A nanobody against bacterial ribosomal protein bS20

The starting design was a 125-residue nanobody modelled against the helices and C-terminal tail of bS20, a protein of the small bacterial ribosomal subunit.

Target sequence: MPIIKSAKKRVRQDKKRRALNFAVRRDLRDTIKSFVSLVNEGKIADAQKLYATVQKVIDTNAKKGIIHPNNAARKKAKYAKLLVAVAEPAKK

Starting nanobody: QVQLVESGGGVVQPGRSLRLSCAASGSIDSGYPLGWYRQAPGKQRELVASIVGPKGYTNYADSVKGRFTISRDNSKNTMYLQMNSLKPEDTAVYYCYAIDLRALTEDDDADYLYWGQGTQVTVSS

The two are predicted to dock like this:
Amino acid sequence: MPIIKSAKKRVRQDKKRRALNFAVRRDLRDTIKSFVSLVNEGKIADAQKLYATVQKVIDTNAKKGIIHPNNAARKKAKYAKLLVAVAEPAKK
Amino acid sequence: QVQLVESGGGVVQPGRSLRLSCAASGSIDSGYPLGWYRQAPGKQRELVASIVGPKGYTNYADSVKGRFTISRDNSKNTMYLQMNSLKPEDTAVYYCYAIDLRALTEDDDADYLYWGQGTQVTVSS
């Protein structure tokens, strides 16, 4: 019964994929919390350094199909605007 | 849903002082980053001062350090910019802003950044 074996393999692969995607989504959430916490603590230089990681994790979530590319672009723009609003314009 | 209204602008002589106010229509707590931008004719908008976090960490543009002081009065939902030793170079429209950090972490689509309409400051003899 080839269909039965194929269905069992598919169930195991789906469980692994869901667990990986959950970890990737959790990493984004935790990275954003850290970023916002640094801003709230007045540690703007540290937040600026962390922004590169924020972008990378957002892009990873988009690449894995967890968030839509338009959502990813919007998220990156949102956190960039936060930095501009709290940092000197000369830094960009 | 925060609306910001600036006041206190005007025309003053060099060396004088002005105090700008930024009143919020909604409740803003100490966790909201607050600040001031200015834009002079033909120039890009630049950050003047900000106050961030419960401890009130402040940041100032180099051009205003030692002359300007940002503060807030949470009981009045109002932020202030005390501008001392004003120079002609300080002539600009001054805009206040507020940031809702909770909206940034909780809802991708919520508004999080609020601007006032601006108040004119002119320093001339």

Residues are numbered sequentially along each chain, without an antibody scheme. In CDR3, Ile99, Leu101 and Leu104 gathered around target Leu82, and Tyr112 lay against target Lys78. CDR2 reached the stretch around target Asn40, while framework Tyr37 and Leu47 met the target's C-terminal end.

All structures, and all verdicts on a mutation's effect on binding, came from computation rather than experiment. Each candidate was made from, and compared with, the best design so far, called the template.

The first candidate combined Y57R, N59Y, L101I and L104K, and scored below the starting design. Leu101 had touched target Val36, Asn40 and Leu82, and Leu104 target Lys78, Tyr79 and Leu82. No reliable pose emerged. A lysine beside target Lys78 may have been unwelcome, but its effect was not isolated.

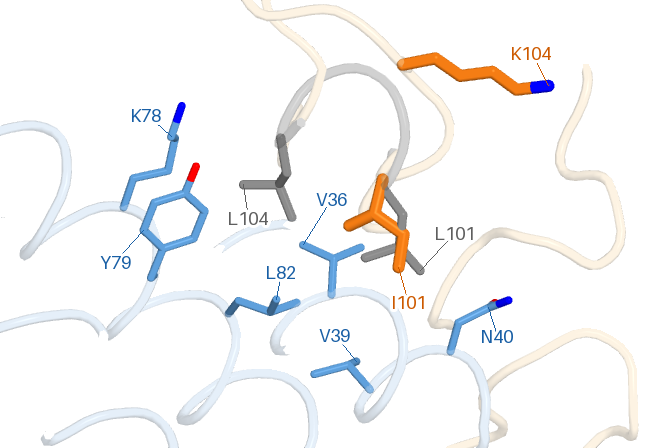
L104K and L101I laid onto the earlier pose, with old side chains gray, new ones orange and target residues, including Val36, Lys78 and Leu82, blue. These views use one predicted model apiece and draw its polar contacts as dashes; the description keeps to bonds found in a majority of the models.

V52Q, Y57S, Y97W and I99M together reduced predicted binding. Val52 had rested on target Val39 and Asn40, and the other three on target Gly42, Ala85 and Leu82, respectively. The candidate could not be placed with confidence, leaving the cause open.

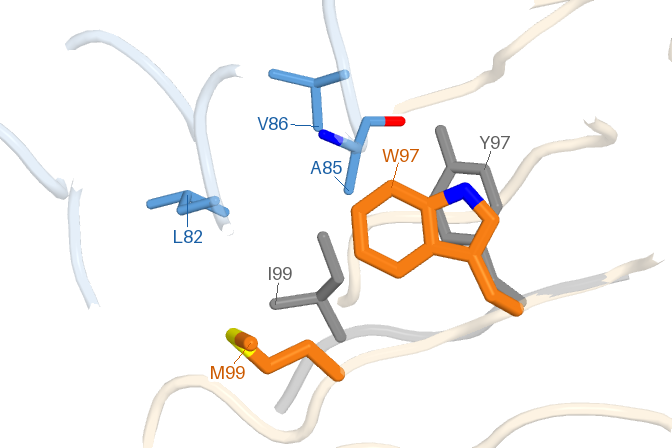
Y97W and I99M overlaid on the earlier pose near target Leu82, Ala85 and Val86.

With N59K, L104D, D108E and Y112Q, the nanobody was predicted to bind more weakly. Its position was uncertain, but both Leu104 and Tyr112 had covered target Lys78. Polar replacements plausibly suited that lysine's hydrocarbon stem less well.

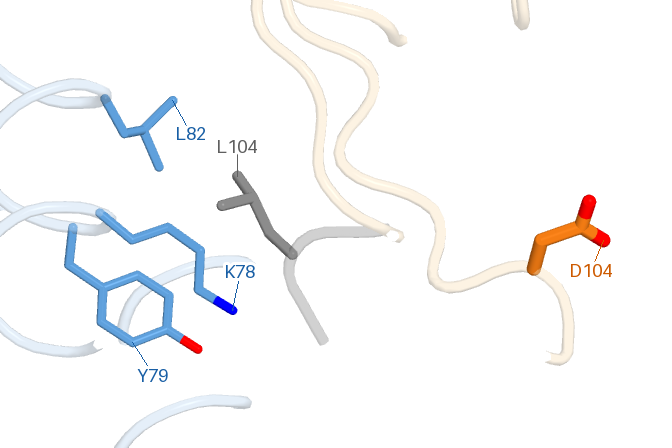
L104D on the earlier pose, beside target Lys78, Tyr79 and Leu82.

P33A, in CDR1, improved predicted binding and gave a new template. Proline had grazed target Val39 and Val86, and alanine grazed only the latter. Binder Asn59 gained a hydrogen bond to the target's Val86 backbone, while Val52 left target Asn40 and Asp109 lost its salt bridge to target Arg74. Removing proline may have let the loops settle differently.

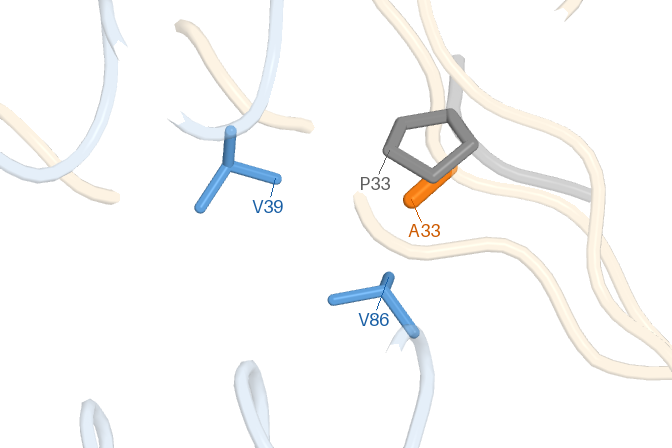
P33A near target Val39 and Val86.

A candidate carrying S30Q, A33W, Y57R and D107W scored far below this template. Binder positions 30, 33 and 107 had only brushed the target, while Tyr57 lay on target Glu41 and Gly42. The added bulk may not have fitted, though there was no dependable pose to check.

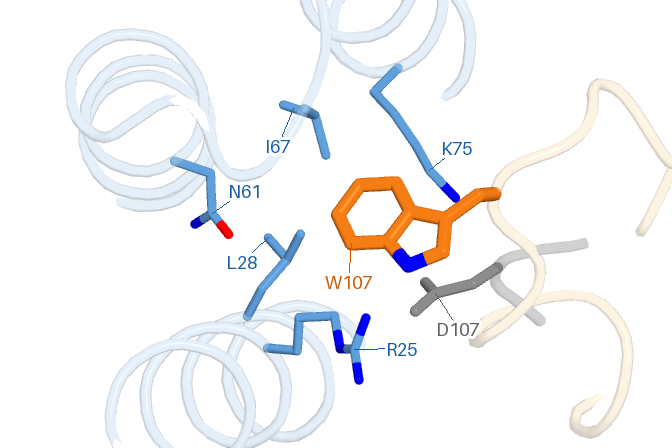
D107W with target Arg25, Leu28, Asn61, Ile67 and Lys75.

G53M, Y97W, D107Q and Y112V greatly reduced predicted binding. They replaced the tyrosines that met target Ala85 and Lys78, along with two marginal residues. Without a credible complex, no single mutation could be blamed.

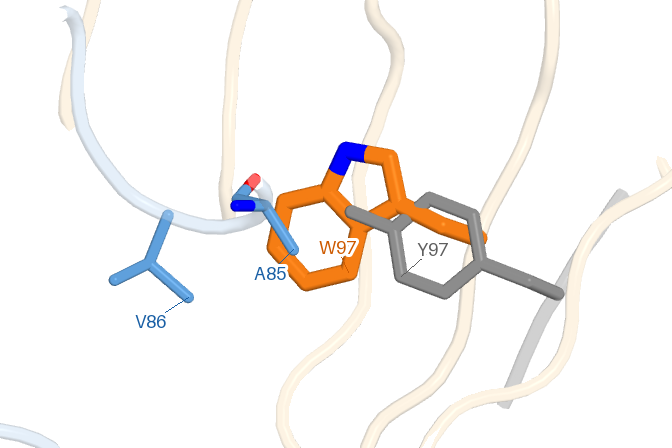
Y97W beside target Ala85 and Val86.

Y97L alone left predicted binding about unchanged and was not kept. Leucine still touched target Ala85 but lacked the tyrosine's hydrogen bond to its backbone, suggesting that this bond was dispensable.

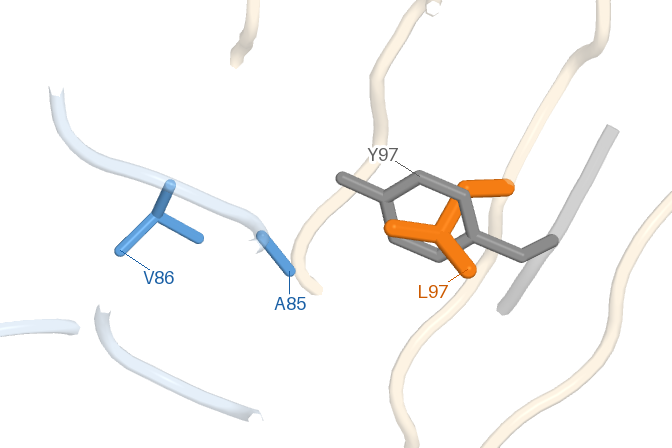
Y97L beside target Ala85 and Val86.

The N59Y candidate scored above the template and replaced it. In CDR2, asparagine's bond to target Val86 gave way to a ring lying against target Ala87 and Glu88, with hydrogen bonds to the glutamate's backbone and side chain. Binder Leu47 also gained contact with target Val86 and Ala87. Broader coverage of the tail probably helped.

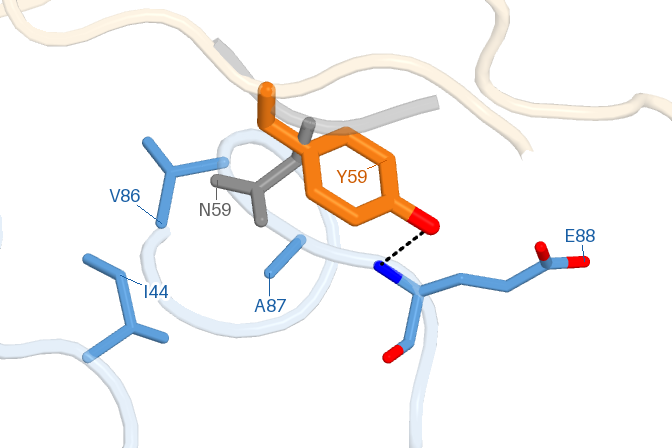
N59Y among target Ile44, Val86, Ala87 and Glu88.

S30V scored level with the template, which was retained. Serine and valine alike only skimmed target Asn40, so the chemistry of this CDR1 position seemed to matter little.

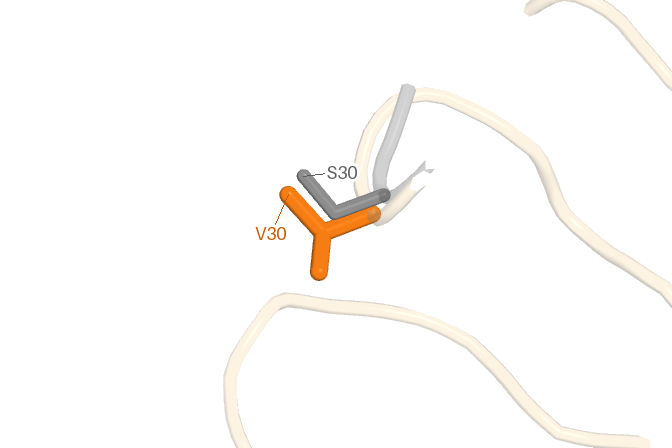
S30V, with no target residue near enough to draw.

Y112G was predicted to bind more weakly. The tyrosine had lain along target Lys78, whereas glycine, having no side chain, kept no steady contact and may also have loosened CDR3.

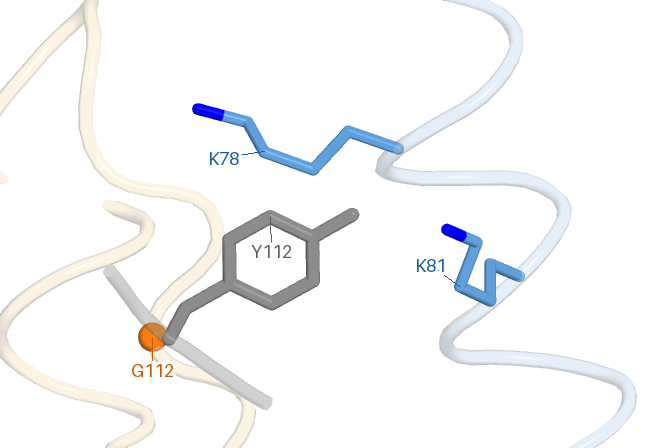
Y112G near target Lys78 and Lys81.

Y112L, at the same position, scored far below the template. No trustworthy pose was found. A branched side chain may substitute poorly for a flat ring on target Lys78, though the contacts did not explain why leucine cost more than glycine.

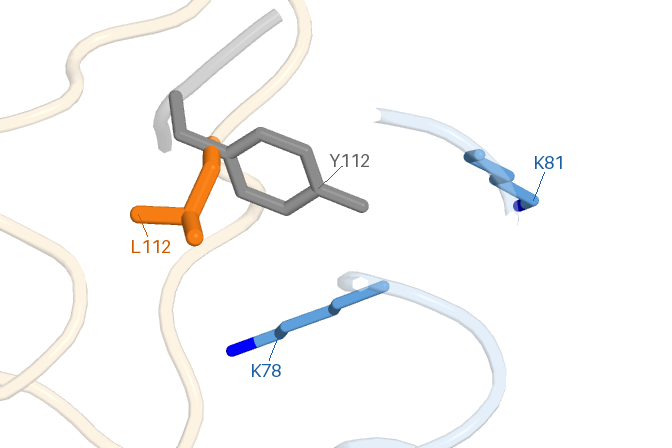
Y112L near target Lys78 and Lys81.

Combining S30V, A33V, L104I and L113D gave a candidate predicted to bind more tightly, and all four were carried forward. Val33 now pressed on target Val86, which alanine had hardly reached. Ile104 kept leucine's contacts and added a backbone hydrogen bond to target Lys78. Asp113 formed a salt bridge with target Lys81, where leucine had made no lasting contact, and Val30 stayed peripheral.

Elsewhere, binder Ser50 and Tyr57 gained hydrogen bonds to the target backbone, Tyr37 lost its hold on target Val84 and Ala85, and Asp62 approached the like-charged target Glu88. Closer nonpolar packing and the new charge pair could both have contributed, but their shares were not separated.

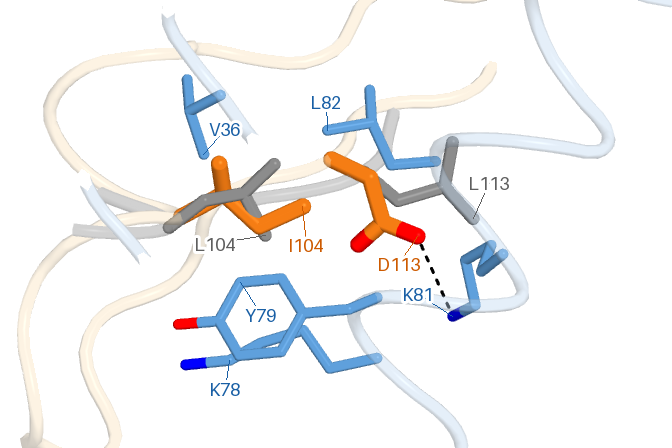
L104I and L113D with target Lys78, Tyr79, Lys81 and Leu82.

I104R sharply reduced predicted binding. Isoleucine's packing against target Lys78, Tyr79 and Leu82 was lost, and the nanobody shifted, with the Arg104 backbone bonding to target Lys75. Arginine also brought positive charge close to target Lys78, so repulsion probably compounded the loss.

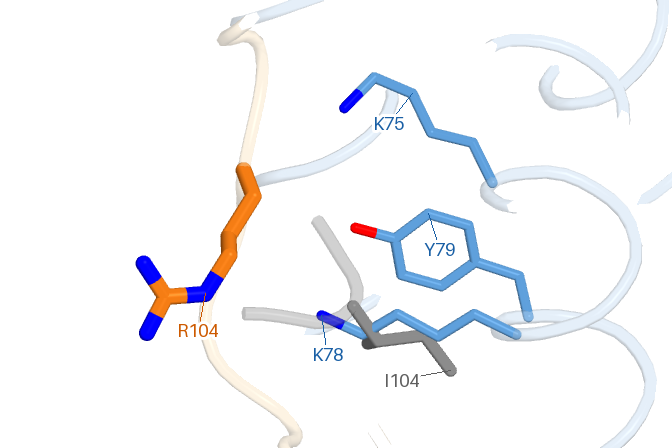
I104R near target Lys75, Lys78 and Tyr79, with the old binder laid onto the new pose.

The candidate with P54V, Y57W, Y97R and Y112M scored far below the template. Trp57 preserved the tyrosine's contacts, and binder positions 54 and 97 remained marginal. Met112 still touched target Lys78 but lost the hydrogen bond to target Lys81, and Ile99 came away from target Leu82. These losses may have mattered, but did not clearly account for so large a drop.

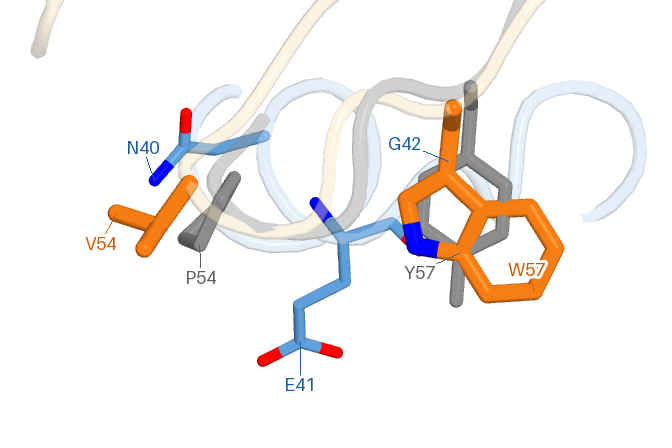
Y57W and P54V beside target Asn40, Glu41 and Gly42.

Y57T made no appreciable difference to predicted binding and was set aside. Threonine kept contact with target Gly42 but gave up Glu41, while binder Pro54 settled against target Asn40. A ring was apparently unnecessary here.

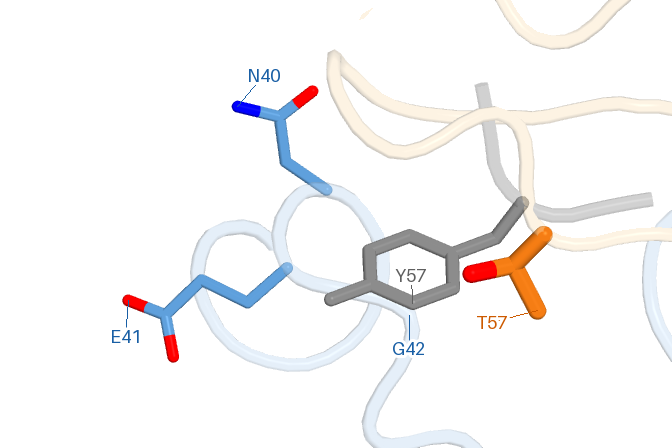
Y57T beside target Asn40, Glu41 and Gly42.

After Y59M, predicted binding was essentially unchanged, and tyrosine stayed. Methionine still covered target Ala87 and Glu88, suggesting that another large side chain could serve. New salt bridges, from binder Asp62 and Lys65 to target Lys91 and Glu88, may also have offset small losses.

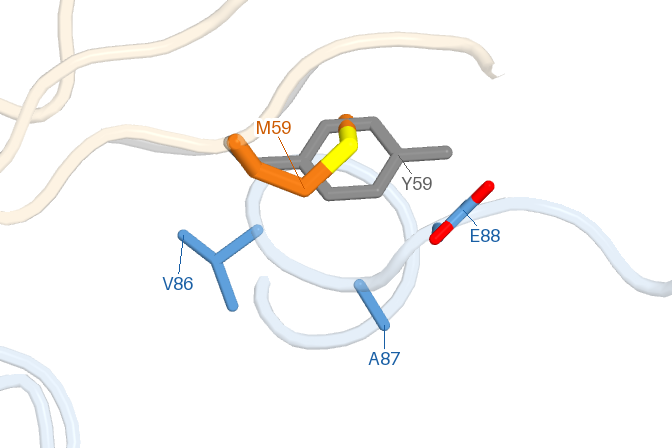
Y59M along target Val86, Ala87 and Glu88.

Y112L, tried on the current template, was predicted to bind much more weakly. Leucine reached target Lys78 but could not supply tyrosine's hydrogen bond to target Lys81. CDR2 also lost contact with target Val39 and Glu41, hinting that this CDR3 residue helped seat the whole nanobody.

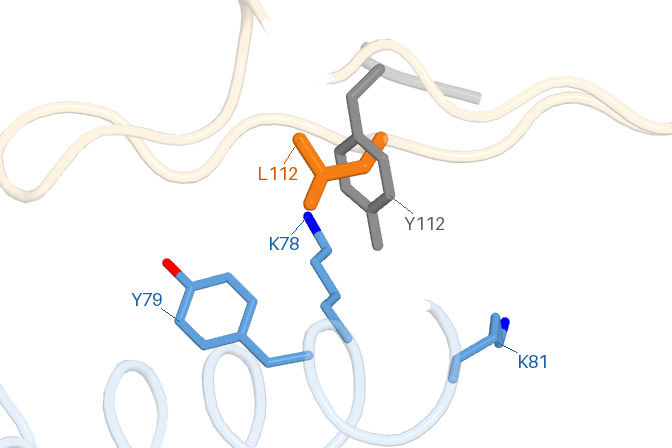
Y112L with target Lys78, Tyr79 and Lys81.

I99E scored far below the template. Isoleucine had rested against target Leu82, and the glutamate candidate had no well-defined pose. Burying a carboxylate on this nonpolar patch was probably too costly, despite the lysines nearby.

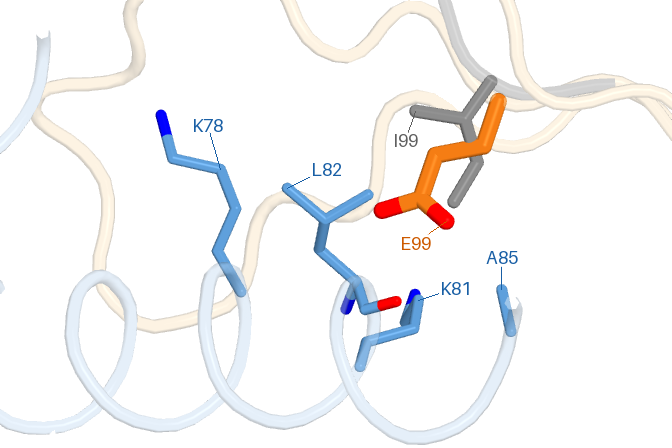
I99E on the earlier pose, among target Lys78, Lys81, Leu82 and Ala85.

The best design therefore carried S30V, P33V, N59Y, L104I and L113D relative to the start. It scored far above the starting nanobody, and its interface was predicted with moderate confidence.

Final nanobody: QVQLVESGGGVVQPGRSLRLSCAASGSIDVGYVLGWYRQAPGKQRELVASIVGPKGYTYYADSVKGRFTISRDNSKNTMYLQMNSLKPEDTAVYYCYAIDLRAITEDDDADYDYWGQGTQVTVSS

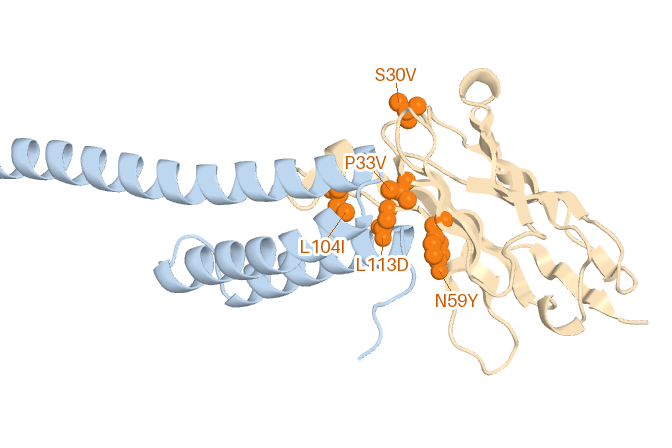
The final complex, with the target pale blue, the binder pale orange and side chains that differ from the start as orange spheres.

Overall, the predictions favored a hydrophobic CDR3 cluster of Ile99, Leu101 and Ile104 around target Leu82. Beside it they favored Tyr112, whose ring could cover target Lys78 while its hydroxyl was available for hydrogen bonding, and the best design paired Asp107 and Asp113 with target Lys75 and Lys81. Toward the tail, they favored a small nonpolar residue at binder position 33, facing target Val86, and tyrosine or methionine at 59, along target Ala87 and Glu88. Binder positions 30, 57 and 97 tolerated the single mutations tried. The changes to avoid were charged side chains at binder positions 99 and 104 and the replacement of Tyr112, since every candidate with one of these was predicted to bind more weakly.